The target is the stage 0 sporulation protein A homolog from Acetobacterium.

Target sequence: MNNQIACYIADDSSLIRKIMSGICDEMGLSVLAEYENGDSMYESLTMLERTSPDVIFLDINMPGRSGKDLLDLLLDLNPEFIIIIVSSVDDTLLIKECLELGASNFIHKNTGKNAMKEIITTTLKNNGLV

Starting antibody Fv, with heavy (HC) and light (LC) chains each numbered sequentially: VH: QVQLQQSRAELARPGASVKMSCKASGYDFTIHVIQWVKQRPGQALEWIGYILLFTGIHKNNQKFKDKATLTADKSSSTAYMQLSSLTSDDSAVYYCARYEELEAYWGQGTTLTVSS VL: DIVLTQSPAILSVTPGDSVSLSCRASQSVDIDLHWYQQRSHESPRLLITYAEFRASGIPSRFSGNGSGTDFTLNINSVETEDFGMYFCQQDSPTPDTFGGGTKLEIK

A model of the two together, with the target as the first chain:
């Protein structure tokens, strides 16, 4: 049965995508797709070419569309998306703005894997998925 | 510039408690994990635990569950570690650190000597 | 807990030599293996993260490789400032663990 929590990862860093994918695997989460930019992820979602995720790990600093604008678009598309911001930026005001816009949580890219897993677990619990 | 400034060396007796501090500057203290590490001469470094104020998560190595208590104060940007029921095995250098995938910042260490 | 076994325990060299330091994990840590340098009376300094990526400001004479259980730190043409202790560390799974270290000392 395919009742695993499904994830997308959008980040322009191949190292970060590998780290996040490894975390998802260790946690039993299914990574359905990975994207190097947010616009390609948004296009894929609007075209319904694959199964929609439960969770999106979103790099706010990818090239192209503003990460805040993309967050708005994703939540307009599906307000049930659990969006976890993954960023290397030390801008607390930007992070708070993303949470106010509807992001479910935040992970700094320089966080150790065990702390990342704990943040993800907390987010899933708070959203009733575990 | 990111800096972690640790409190002065401590001298304590067996059975006492000590509380060490780690003051952060140059970044937003609340959104980064602060880790604590123990170093005794001739032994591998030991991870004690971490705290992250933004989400309120913390975790201790099971080995230190009843030994170390980790806290933090947002207004002073300071992490604390309290060590209880001290024995000679607790004599070590203790570091706070913000280790990262691309950078790591370590405090200068606090030496604890437990002697009778 | 994952045990990291470093070898050799002591490595005596002359400046200009090239050396390799070994770290072996008791089970796979994939690429979650990091290398630190610690000079006498100093804090640890990150050299290599995720097996092969040099940390910011680390000279190119330092390089790392490996995955799974077997990892190597290479120092090409050792300089006098390189003498000290070298530790490997893993952070998958919990708890984080460190190797016992390799002491790089002048011959």
């Amino acid at each position: 049965m395919n009742n695993q929590i499904a994830c997308y990862i959008a980040d322009d860093s191949s190292l970060i995508r590998k780290i996040m994918s490894g975390i998802c695997d260790e946690m039993g989460l299914s990574v359905l797709a990975e994207y190097e930019n947010g616009d390609s992820m948004y296009e894929s979602l609007t075209m319904l070419e694959r199964t929609s995720p439960d969770v999106i790990f979103l790099d706010i600093n990818m090239p192209g569309r503003s990460g805040k604008d993309l967050l708005d678009l994703l939540l307009d598309l599906n307000p049930e998306f659990i969006i976890i911001i993954v960023s290397s930026v030390d801008d607390t005001l930007l992070i708070k703005e993303c949470l106010e816009l509807g992001a479910s949580n935040f992970i700094h890219k320089n966080t150790g894997k065990n702390a990342m897993k704990e943040i993800i677990t907390t987010t899933l619990k708070n959203n009733g998925l575990v | 510039q990111v800096q972690l400034q640790q409190s002065r060396a401590e001298l304590a007796r067996p059975g006492a408690s000590v509380k060490m501090s780690c003051k952060a500057s140059g970044y937003d203290f609340t959104i980064h994990v602060i880790q604590w590490v123990k170093q005794r001469p001739g032994q591998a470094l030991e991870w004690i635990g971490y705290i992250l104020l933004f989400t309120g998560i913390h975790k201790n190595n099971q080995k230190f569950k009843d030994k170390a208590t980790l806290t933090a104060d947002k207004s002073s940007s300071t992490a604390y570690m309290q060590l209880s029921s001290l024995t000679s095995d607790d004599s070590a250098v203790y570091y706070c650190a913000r280790y990262e995938e691309l950078e790591a910042y370590w405090g200068q260490g606090t030496t604890l000597t437990v002697s009778s | 807990d994952i045990v990291l076994t470093q070898s050799p325990a002591i490595l005596s060299v002359t400046p200009g030599d090239s050396v390799s330091l070994s770290c072996r994990a008791s089970q796979s840590v994939d690429i979650d293996l990091h290398w630190y340098q610690q000079r006498s009376h100093e804090s640890p300094r990150l050299l290599i993260t995720y097996a092969e990526f040099r940390a910011s400001g680390i000279p190119s004479r330092f390089s790392g490789n490996g995955s799974g259980t077997d990892f190597t730190l290479n120092i090409n043409s050792v300089e006098t400032e390189d003498f000290g202790m070298y530790f490997c560390q893993q952070d998958s799974p919990t708890p984080d663990t460190f190797g016992g270290g390799t002491k790089l000392e002048i011959k």

All structures and binding outcomes here are predictions, with no affinity measurements behind them.

HC F54N + R98S + Y99R ranks far lower than the starting design, the first reference. In that design, HC F54 in CDR-H2 rests against target I95, L99 and F106, while HC R98 and Y99 in CDR-H3 only graze target N110. The variant has no reliably modelled binding mode. Putting a small polar residue against a hydrophobic patch is a plausible cause, but the CDR-H3 mutations could also disturb their loop.

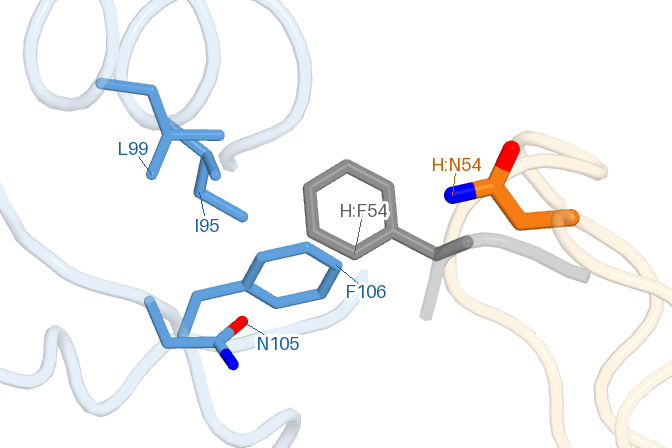
HC F54N near target I95, L99, N105 and F106, with the old side chain gray, the new one orange and target residues blue. These views use one predicted model apiece and draw its polar contacts as dashes; only those that persist from model to model count as bonds in the text.

LC T94S leaves computed binding about the same. Threonine at this CDR-L3 position hardly reaches target N114, whereas serine lies against it and forms a backbone hydrogen bond. The closer contact brings no evident benefit, and the reference stays.

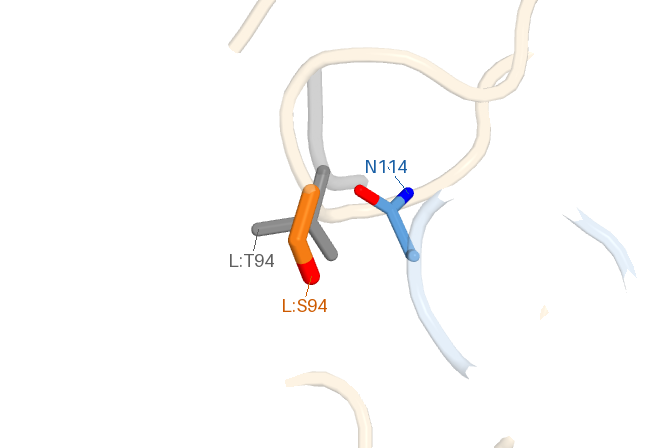
LC T94S beside target N114.

With HC R98H + LC D32N, the modelled interaction gets much weaker. LC D32 in CDR-L1 forms a salt bridge with target K113, despite sitting near the like-charged target E26. Asparagine gives up that charge, and the variant cannot be placed on the target with confidence. HC R98, though marginal at the interface, may support its loop, so either mutation could be responsible.

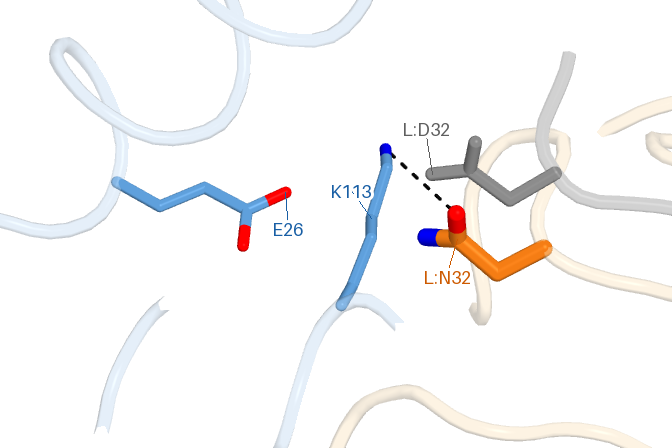
LC D32N near target E26 and K113.

HC D28T + LC I31F is predicted to strengthen binding and becomes the reference. In CDR-H1, HC 28 trades a hydrogen bond with target T92 for one with the backbone of target D90, an acidic neighbor that a neutral threonine may suit better. In CDR-L1, phenylalanine keeps isoleucine's contact with target K18 and extends to I19, covering more of that helix. Neither mutation can be credited alone.

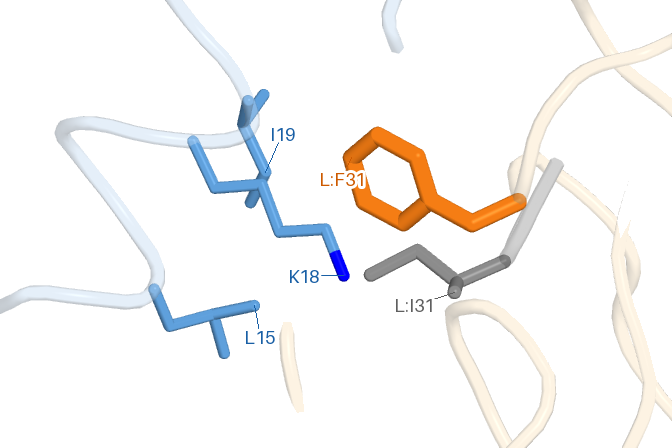
LC I31F near target L15, K18 and I19.

Computed binding goes down with HC I31L + HC I57S + LC F31I. Leucine at HC 31 in CDR-H1 preserves the contacts with target D90 and I95. Serine at HC 57 in CDR-H2, however, loses target I119 and only brushes E118, and the reversion at LC 31 gives up target I19. Reduced hydrophobic coverage of these helices is the likely cost.

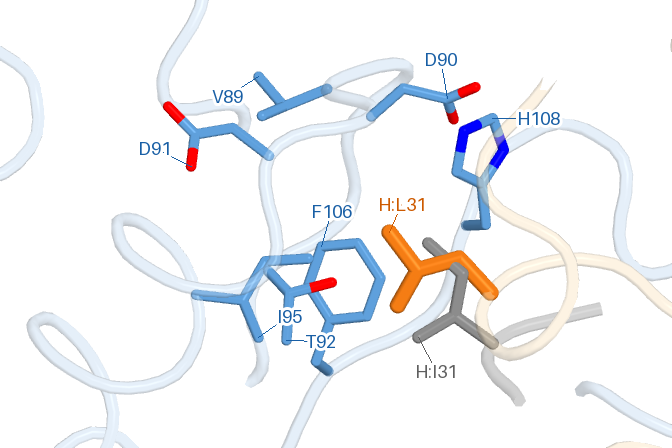
HC I31L near target D90, T92 and I95.

HC I31L + HC E101I + LC T94E ranks higher and takes over as the reference. HC L31 adds target T92 to its contacts with D90 and I95. In CDR-H3, HC E101 touches target L15, while isoleucine also reaches I19 and K109 and makes a backbone hydrogen bond with N110. LC E94 settles against target N114. A nonpolar residue at HC 101 plausibly suits L15 and I19 better than a carboxylate, although the gain belongs to the whole set.

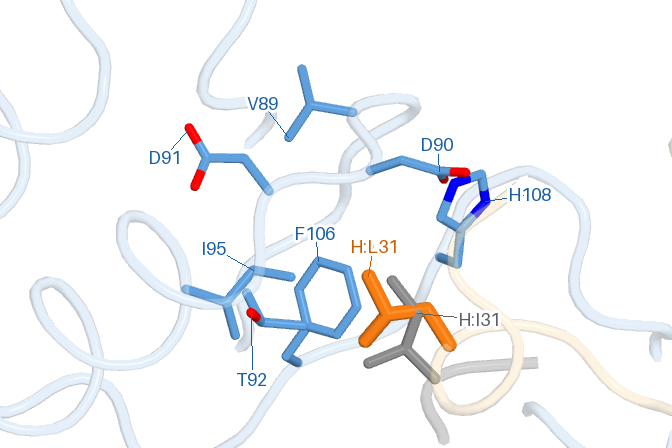
HC I31L with target D90, T92, I95 and their neighbors.

HC E100D + LC F53H makes no appreciable difference to the ranking, so neither is kept. The shorter acid in CDR-H3 retains the hydrogen bond to target N110, and histidine in CDR-L2 meets target L15 as phenylalanine does. Both look like adequate substitutes, even though the HC I101 backbone bond to target N110 and a salt bridge from LC E52 to target K18 disappear.

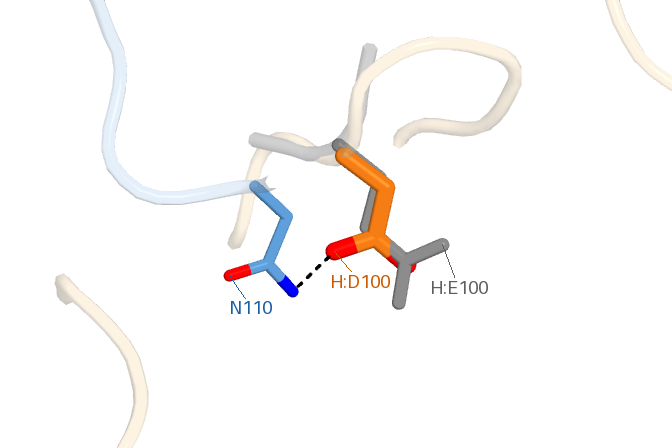
HC E100D beside target N110.

For HC E100H + LC E94Q + LC D96T, predicted binding is essentially unchanged and the reference holds. HC H100 loses the hydrogen bond to target N110, LC T96 in CDR-L3 loses the one to target N114, and LC Q94 stays against N114. Meanwhile LC D91 gains hydrogen bonds to the backbone of target K113 and N114, which may compensate. None of the replaced acids seems indispensable.

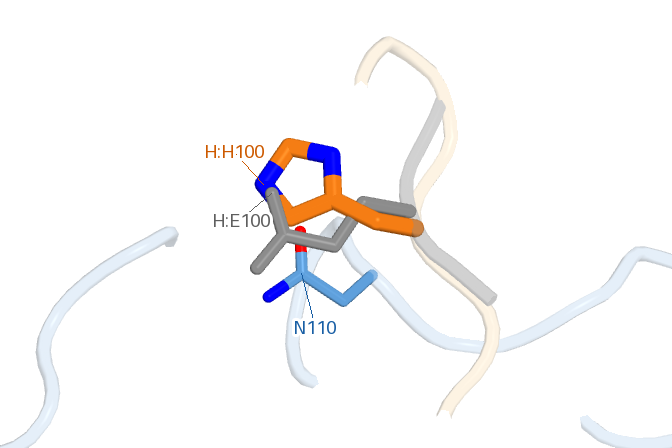
HC E100H beside target N110.

LC S92D ranks level with the reference and is not carried forward. This CDR-L3 serine hydrogen-bonds to target E26 and touches K113. Aspartate instead forms salt bridges with target K113 and K117, but brings its negative charge close to E26. On this surface of mixed charge, the gains and losses probably cancel.

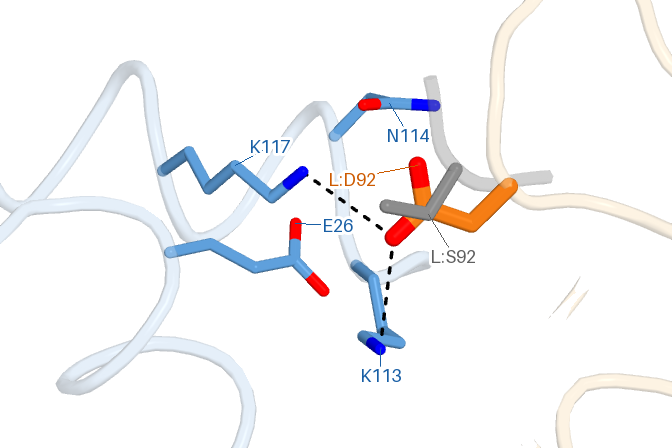
LC S92D among target E26, K113, N114 and K117.

With HC Y99D, computed binding goes up, making this variant the reference. Tyrosine lies against target G112, whereas aspartate contacts N110 in the same loop. Elsewhere, HC F54 regains target L99, HC E100 loses its hydrogen bond to target N110, and framework HC K74 comes near the like-charged target K96. A small acid may suit a polar loop flanked by target K109 and K113, but it forms no salt bridge, and the contacts do not fully explain the gain.

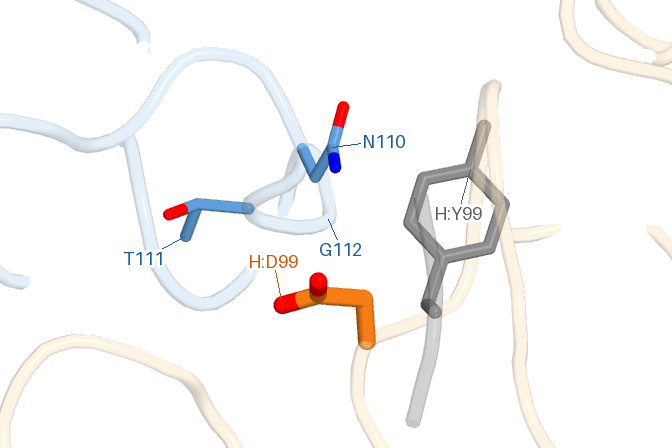
HC Y99D near target N110, T111 and G112.

HC F54W + LC S92D is predicted to weaken binding sharply. Tryptophan keeps target I95 and L99 but loses F106, and HC D99 leaves target N110. LC D92 again pairs with target K113 and K117 near E26. Because LC S92D alone is neutral on the previous reference, tryptophan is the likelier culprit, perhaps too bulky to sit where phenylalanine does.

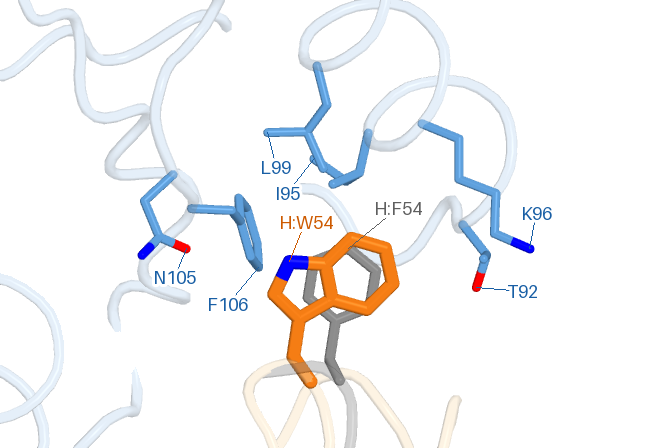
HC F54W near target I95, L99 and F106.

The modelled interaction gets weaker with HC D99F + LC F53H + LC P93S. HC F99 largely gives up target N110, and HC F54 loses target L99. LC H53 still meets target L15, while serine at LC 93 in CDR-L3 loses proline's faint contact with target N114. The result fits a preference for aspartate over an aromatic residue at HC 99, though removing the proline could also loosen its loop.

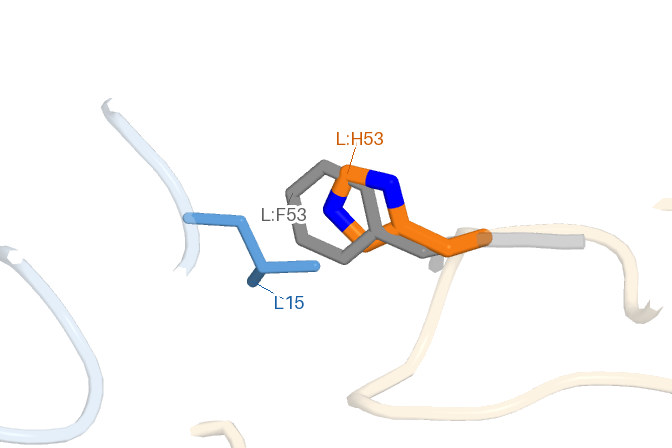
LC F53H beside target L15.

HC V33P ranks lower than the reference. Proline in CDR-H1 sits against target T111 and A115, which valine scarcely reaches. However, HC T28 loses a hydrogen bond to target D90, and HC D99 loses target N110. Proline's constrained backbone may shift the neighboring loops, costing more than its new contacts provide.

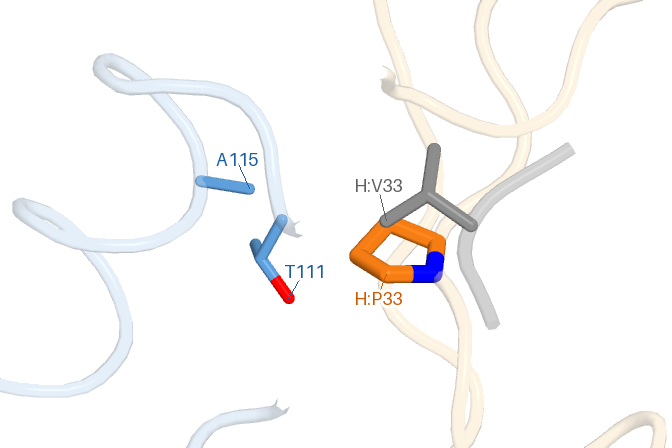
HC V33P near target T111 and A115.

Computed binding goes down for HC E100Q + LC D91K. HC Q100 loses glutamate's contact with target G112. In CDR-L3, LC D91 only skims target G112, K113 and N114, whereas lysine makes a backbone hydrogen bond with N114. The HC F54 contact with target L99 and the HC D99 contact with target N110 both vanish. Since other replacements at HC 100 are tolerated, suspicion falls on the positive charge introduced near target K113, though it is not tested alone.

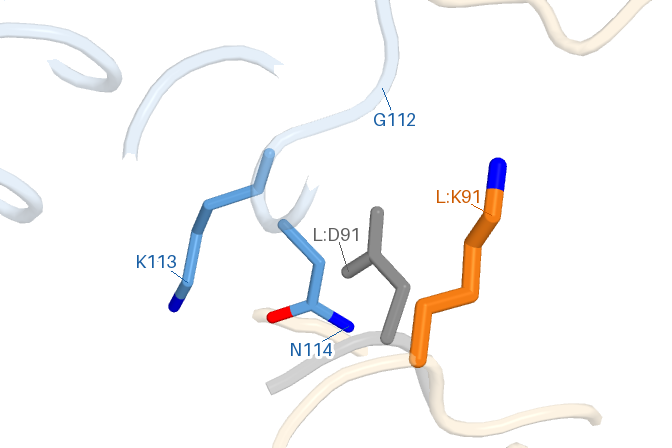
LC D91K near target G112, K113 and N114.

HC Y50I + HC I101L is predicted to weaken binding. Isoleucine at HC 50 in CDR-H2 keeps tyrosine's contact with target A115 and adds N114. HC I101, which in this reference lies against target N110 and T111, gives way to a leucine that meets I19 instead. Losing hold of that target loop may be the cost, as may losing the tyrosine ring.

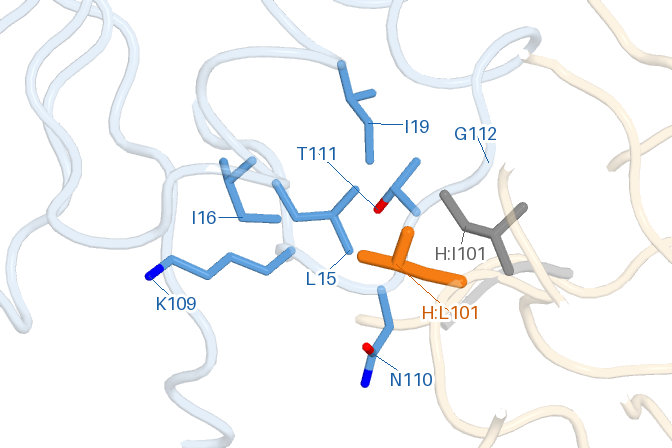
HC I101L between target I19 and the loop carrying N110 and T111.

The best design overall carries HC D28T + I31L + Y99D + E101I and LC I31F + T94E. It ranks far higher than the starting design, and its interface is predicted with moderate confidence.

Final sequences: VH: QVQLQQSRAELARPGASVKMSCKASGYTFTLHVIQWVKQRPGQALEWIGYILLFTGIHKNNQKFKDKATLTADKSSSTAYMQLSSLTSDDSAVYYCARDEILEAYWGQGTTLTVSS VL: DIVLTQSPAILSVTPGDSVSLSCRASQSVDFDLHWYQQRSHESPRLLITYAEFRASGIPSRFSGNGSGTDFTLNINSVETEDFGMYFCQQDSPEPDTFGGGTKLEIK

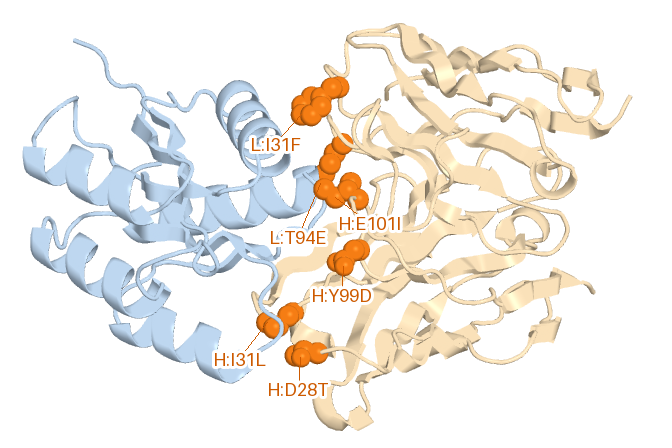
The final complex, with the target pale blue, the binder pale orange and side chains that differ from the start as orange spheres.

The predictions favor a binder that covers the target's hydrophobic patches with well-fitting nonpolar side chains. That means phenylalanine at HC 54 against target I95, L99 and F106, and isoleucine at HC 57 against target E118 and I119. On the helix bearing target L15, K18 and I19, it means aromatic residues at LC 31, 50 and 53.

Around the target's N110 loop, the models prefer aspartate at HC 99, the only gain traced to a single mutation, with isoleucine at HC 101. HC T28 and H32 supply hydrogen bonds to target D90, alongside HC L31, and LC D32 pairs with target K113. HC 100 and LC 94 and 96 appear to accept several polar side chains.

The predictions argue against proline at HC 33. With less certainty, since these mutations come in combinations, they also disfavor asparagine or tryptophan at HC 54, serine at HC 57, lysine at LC 91, and replacing HC R98, HC Y50 or LC D32. Extra salt bridges from LC 92, next to target E26, bring no computed advantage.